# Mutating an antibody against the PPPDE domain of Sdu1

The antibody in this post covers a patch made mostly of loops, with a few strand residues among them, on the PPPDE domain of the DeSI-like protein Sdu1 from *Schizosaccharomyces pombe*. The surface mixes leucines, prolines and aromatic rings with glutamates. All structures and outcomes here come from a structure prediction model, so real binding may differ.

Target sequence: MKVYINVYDLMPDSPVNKLAWTLGLGIYHTGLVLEGKEYAFGAHEIPGSTGVFATMPRPPLEGCRWRCSIALPNCTLPKPDVDRILIRLSQEFTGLSYSLLERNCNHFTNAAAIELTGSPIPSFLNRISRIGLAFPTITNALL

Starting antibody Fv: VH: QVQLVQSGAEVKKPGASVKVSCKAFGYTSTLGNYHWVRQAPGQGLEWVGWISELFGSTNYAQKFQGRVTMTRDTSISTAYMELSRLRSDDTAVYYCARGFFFQQQFGIWGQGTMVTVSS VL: DIQMTQSPSSVSASVGDRVTIACRASESIDMYLNWYQQRPGKAPQLLIYAAWNEHSGVPSRFSGSGSGTDFTLTINSLQPEDFATYYCQQYYSSPRTFGGGTKLEIK

Antibody residues carry H: for the heavy chain or L: for the light chain, and target residues have no prefix. Numbering is sequential along each chain. Each mutant is made from the baseline, the best design so far, and compared with it.

## H:F55G

In CDR-H2, H:F55 rests against L10, M11, P12 and I27. What happens when glycine takes its place?

The mutant is a poorer predicted binder and is dropped. The model cannot place it on the target with confidence. Losing the ring probably uncovers a hydrophobic patch, and glycine may also loosen the loop.

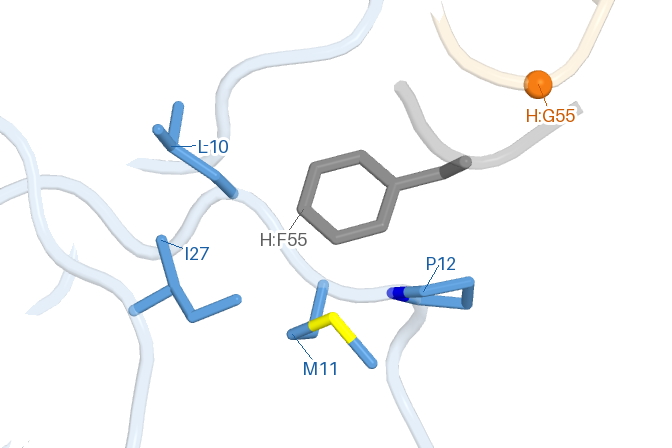
H:F55G beside L10, M11, P12 and I27, with the old side chain in gray, the new residue in orange and target residues in blue. Throughout, dashed lines are the polar contacts of just the one model drawn; the discussion ignores those that don't recur across predictions.

## H:F100Y

H:F100, in CDR-H3, lies against A43 and H44. Does adding a hydroxyl to its ring matter?

It gives a better predicted binder, which becomes the baseline. The tyrosine stays against H44 but leaves A43, so the contacts do not explain the gain. A more polar ring may suit this partly polar loop.

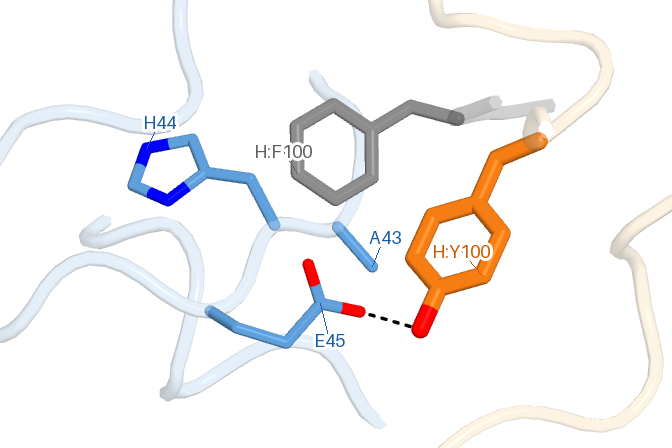
H:F100Y with A43, H44 and E45.

## H:H35R

H:H35, in CDR-H1, touches E62 and hydrogen bonds to it. How does arginine compare?

This mutant is a far better predicted binder, and H:H35R joins H:F100Y in the baseline. Arginine forms a salt bridge with E62, and its dependable positive charge likely suits the carboxylate better than a mostly neutral histidine does.

Other contacts adjust too. H:T28 gains a backbone hydrogen bond to E45, and H:F101 reaches H29 and L61, while H:F102 leaves H29 and the light chain gives up contacts with T55 and P59.

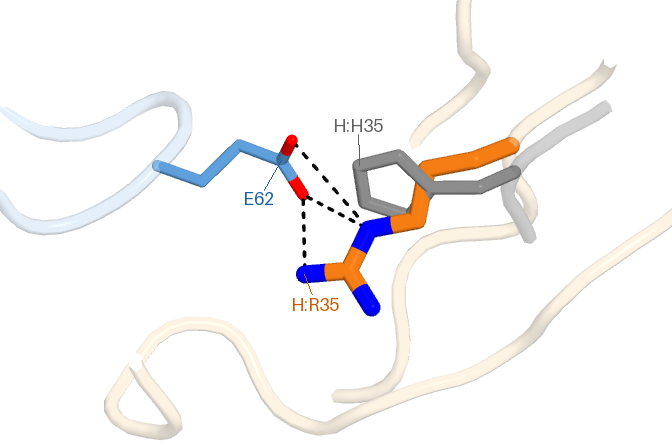
H:H35R with E62.

## H:S57Q

H:S57 sits against P12 from CDR-H2. What does a longer polar side chain do here?

Predicted binding is about the same, so serine stays. Glutamine also touches P12 and apparently finds no partner for its amide. Elsewhere, H:N33 stops packing against E62.

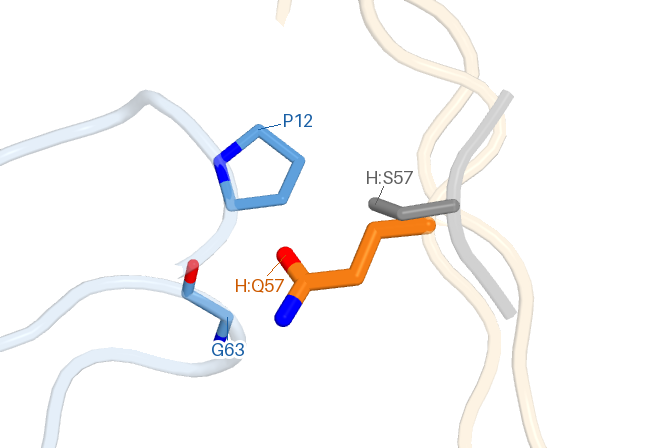
H:S57Q with P12 and G63.

## H:T30L/H:R35H/H:F101L/H:F102L

In CDR-H1, H:T30 grazes L100 and H:R35 pairs with E62. In CDR-H3, H:F101 nestles among L10, H29, L61 and C64, its backbone hydrogen bonded to that of E62, while H:F102 covers G42, A43 and F53. What comes of three leucines and a return to histidine?

The result is a far poorer predicted binder, with no reliable placement, and it is discarded. Removing a salt bridge and two rings plausibly strips the center of the interface, though no single mutation can be blamed.

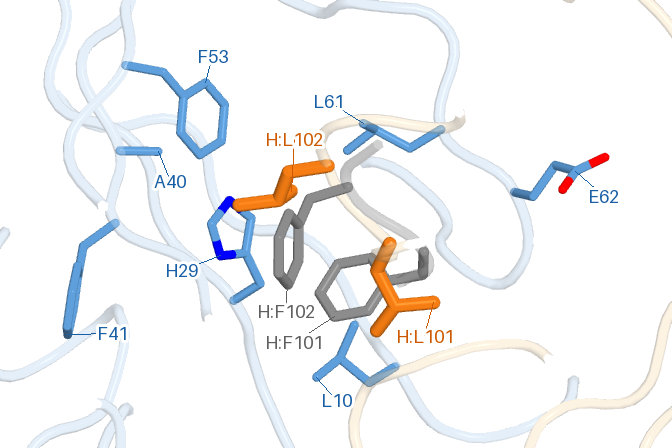
H:F101L/H:F102L with L10, H29, F53, L61 and E62.

## H:F102L

What if only H:F102, the ring over G42, A43 and F53, becomes leucine?

That makes a poorer predicted binder, so phenylalanine remains. Leucine keeps G42 and F53 and trades A43 for H29. H:Q103 gains hydrogen bonds to the target backbone, but H:Y100 loses one that it makes to E45 in the baseline. The flat ring may hold CDR-H3 in a more favorable arrangement.

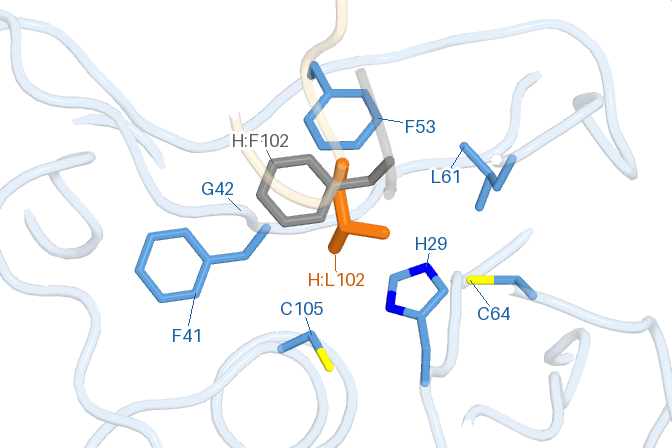
H:F102L with H29, G42, F53 and neighboring target residues.

## H:S29N/H:N33T/H:F101L/L:H55F

In CDR-H1, H:S29 brushes A43 and Y98, and H:N33 packs and hydrogen bonds with E62. H:F101 occupies the pocket around L10 and L61, while L:H55 in CDR-L2 has no consistent partner. How does changing all four play out?

The combination is a poorer predicted binder and is set aside. H:N29 skims A43 and E45, H:T33 keeps only the hydrogen bond, and L:F55 reaches I46. H:L101 touches just G63, with H:F102 moving onto L10 and H29. The disturbed pocket is a plausible cause, but this mutant does not isolate it.

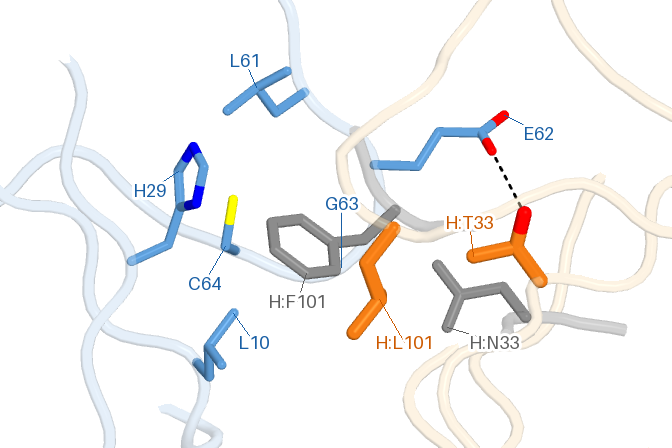
H:N33T/H:F101L with L10, H29, L61, E62, G63 and C64.

## H:Q103A

H:Q103 in CDR-H3 makes only glancing contact with A43. What follows from trimming it to alanine?

A poorer predicted binder follows, and the baseline stands. Alanine touches F53 and the antibody shifts. H:Y100 gains contacts with G42 and Y98, while H:T28 loses its bond to E45 and H:S57 leaves P12. The cost may lie in this repositioning more than in glutamine's own contact.

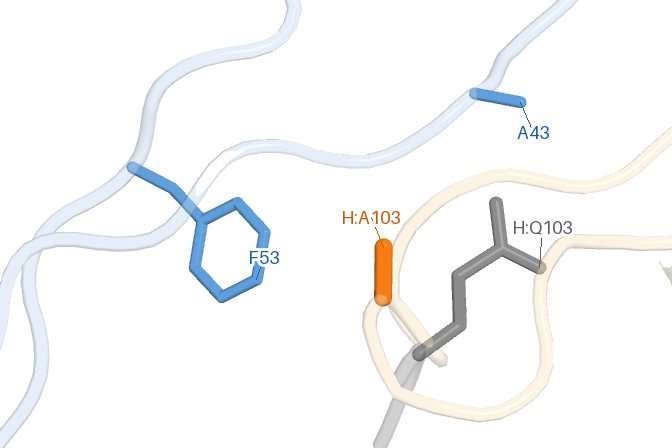
H:Q103A with A43 and F53.

## H:F101L

H:F101 contacts L10, H29, L61 and C64 and bonds to the E62 backbone. How does leucine fare there with nothing else changed?

It yields a poorer predicted binder and is not kept. Leucine merely grazes E62, the backbone bond disappears, and H:F102 moves over to L10, H29 and C64. Hydrophobicity alone seems insufficient, and the size and flatness of the ring probably seat this position in the pocket.

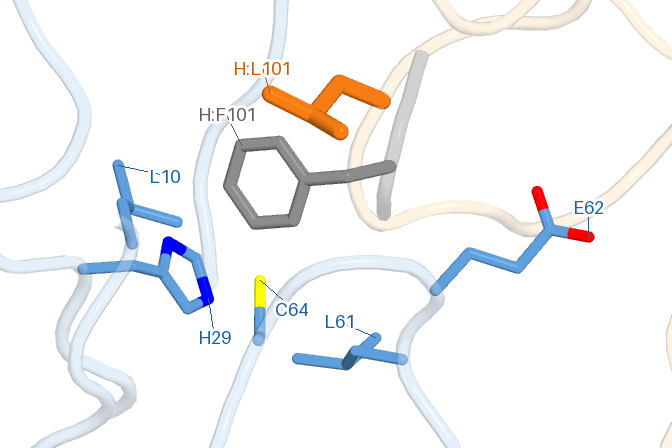
H:F101L with L10, H29, L61, E62 and C64.

## H:S57Y/H:Y100M/H:F102S/L:Y91M

H:S57 touches P12, H:Y100 lies along A43 and E45 and bonds to the latter, and H:F102 covers G42, A43 and F53. In CDR-L3, L:Y91 leans on P60. What is the effect of adding one ring and removing three?

This mutant is a poorer predicted binder, leaving the baseline unchanged. H:Y57 meets M11 and P12 and bonds to the M11 backbone, and H:M100 contacts G42, A43 and Y98. However, H:S102 retains only F53, L:M91 hardly reaches P60, and the H:R35 salt bridge breaks. Together, those losses likely outweigh the gains.

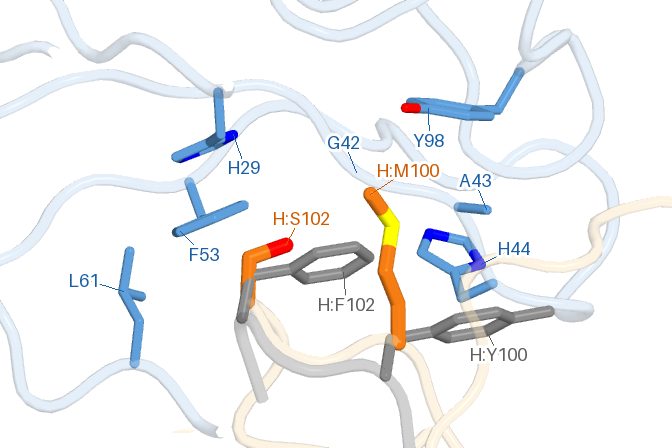
H:Y100M/H:F102S with G42, A43, F53, Y98 and neighboring target residues.

## H:R35H/H:Y100F/H:F101L/L:S94Q

H:R35 pairs with E62, H:Y100 bonds to E45, and H:F101 fills its pocket, whereas L:S94 in CDR-L3 makes no lasting contact. What happens when two reversions accompany a leucine and a glutamine?

They produce a poorer predicted binder, and none is carried forward. In a shifted pose, H:H35 hydrogen bonds to E62, H:F100 meets H44 and I46, and H:L101 moves to G42, A43 and Y98. L:Q94 still has no partner. A new salt bridge from H:R98 to E45 apparently cannot make up for the lost contacts around E62.

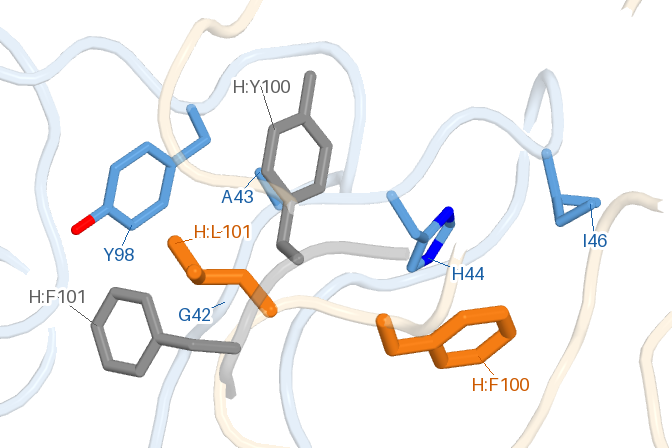
H:Y100F/H:F101L with G42, A43, H44, I46 and Y98, the baseline overlaid on the new pose.

## H:T30S/H:N33T/H:R35H/H:Y100F

H:T30 brushes L100, H:N33 and H:R35 both hold E62, and H:Y100 engages A43 and E45. How do four fairly conservative swaps add up?

They make a far poorer predicted binder, which is dropped. The antibody shifts, leaving H:S30 skimming L100 and L143, H:T33 without a stable contact, H:H35 scarcely reaching E62, and H:F100 against H44. Weakening two partners of E62 at once may explain the size of the drop, although the mutations are not separated here.

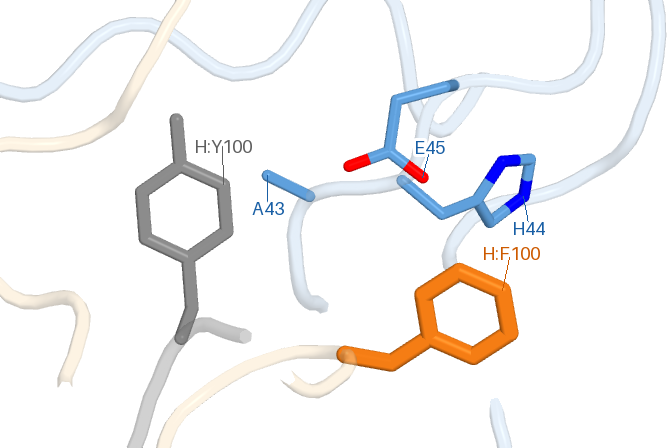
H:Y100F with A43, H44 and E45, the baseline overlaid on the new pose.

## H:F101N

The ring of H:F101 sits among L10, H29, L61 and C64. What does a small polar amide do in its place?

Asparagine gives a far poorer predicted binder, so the ring stays. The pose changes, with H:N101 bonding to the A43 backbone and H:F102 taking over L10, H29 and the backbone bond to E62. Phenylalanine, leucine and asparagine fall in that order, suggesting that both shape and nonpolar character count.

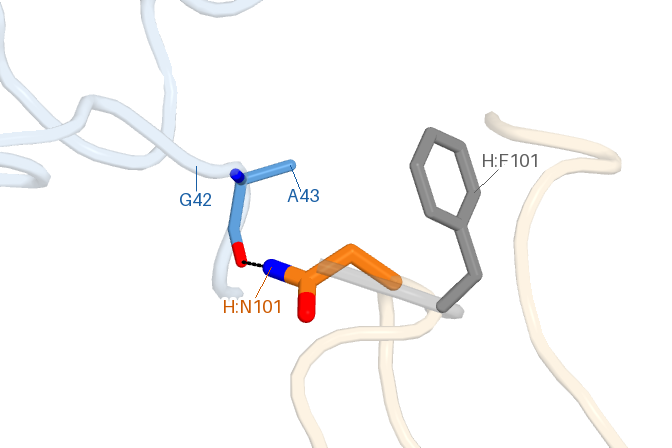
H:F101N with G42 and A43, the baseline overlaid on the new pose.

## H:S29N/H:L31M/H:Q103A/H:Q105Y

In CDR-H1, H:S29 lightly touches A43 and Y98, and H:L31 rests on Y98 and L100. In CDR-H3, H:Q103 grazes A43 and H:Q105 has no regular contact. What do these four mutations do together?

The mutant is a better predicted binder and becomes the baseline. H:N29 brushes A43 and E45, H:M31 keeps only L100, and neither H:A103 nor H:Y105 holds a target contact. H:T28 also loses its bond to E45, so the contacts do not account for the gain. Since H:Q103A alone is unfavorable, the other mutations may offset its cost or change its effect.

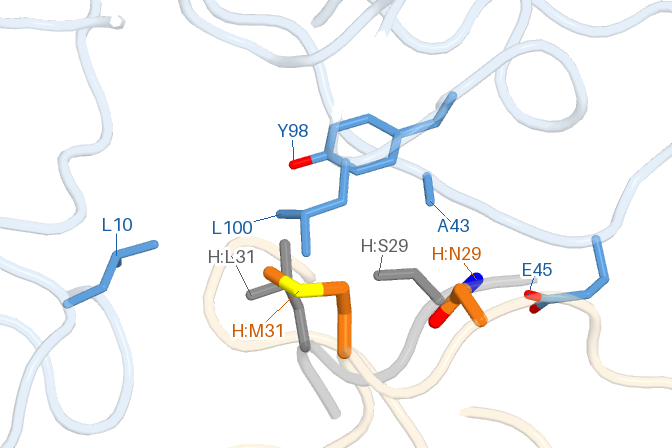
H:S29N/H:L31M with L10, A43, E45, Y98 and L100.

## The resulting design

The best design carries H:S29N/H:L31M/H:H35R/H:F100Y/H:Q103A/H:Q105Y. It is a far better predicted binder than the starting antibody, with moderate confidence in the modelled interface.

Final sequence: VH: QVQLVQSGAEVKKPGASVKVSCKAFGYTNTMGNYRWVRQAPGQGLEWVGWISELFGSTNYAQKFQGRVTMTRDTSISTAYMELSRLRSDDTAVYYCARGYFFAQYFGIWGQGTMVTVSS VL: DIQMTQSPSSVSASVGDRVTIACRASESIDMYLNWYQQRPGKAPQLLIYAAWNEHSGVPSRFSGSGSGTDFTLTINSLQPEDFATYYCQQYYSSPRTFGGGTKLEIK

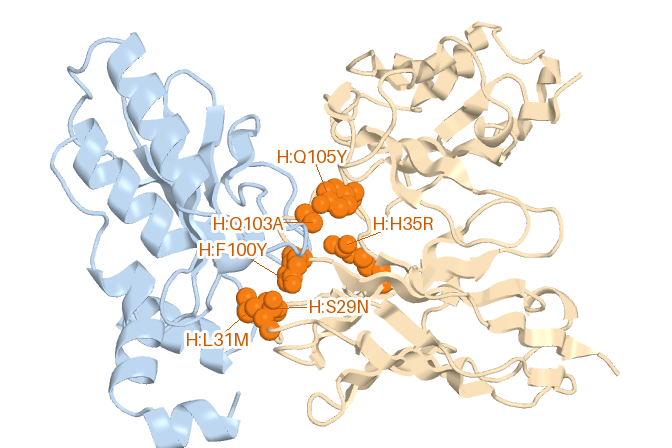
The whole complex, with the target in pale blue, the antibody in pale orange and side chains that differ from the start as orange spheres.

## What this target wants

The predictions favor positive charge and hydrogen bonding around E62. Arginine at H:35 gives the largest gain from a single mutation, joining L:R96, H:N33 and H:W50 at that glutamate.

They also favor aromatic rings on the surrounding surface: phenylalanine at H:101 for the L10, H29, L61 and C64 pocket, at H:102 over G42, A43 and F53, and at H:55 against L10, M11, P12 and I27. At H:100 they prefer tyrosine, which hydrogen bonds to E45 in the final model. H:57 accepts either serine or glutamine.

They argue against shrinking those phenylalanines, even to leucine, and especially against a small polar residue at H:101 or combinations that remove the partners of E62. New contacts elsewhere do not restore predicted binding when these central ones are lost.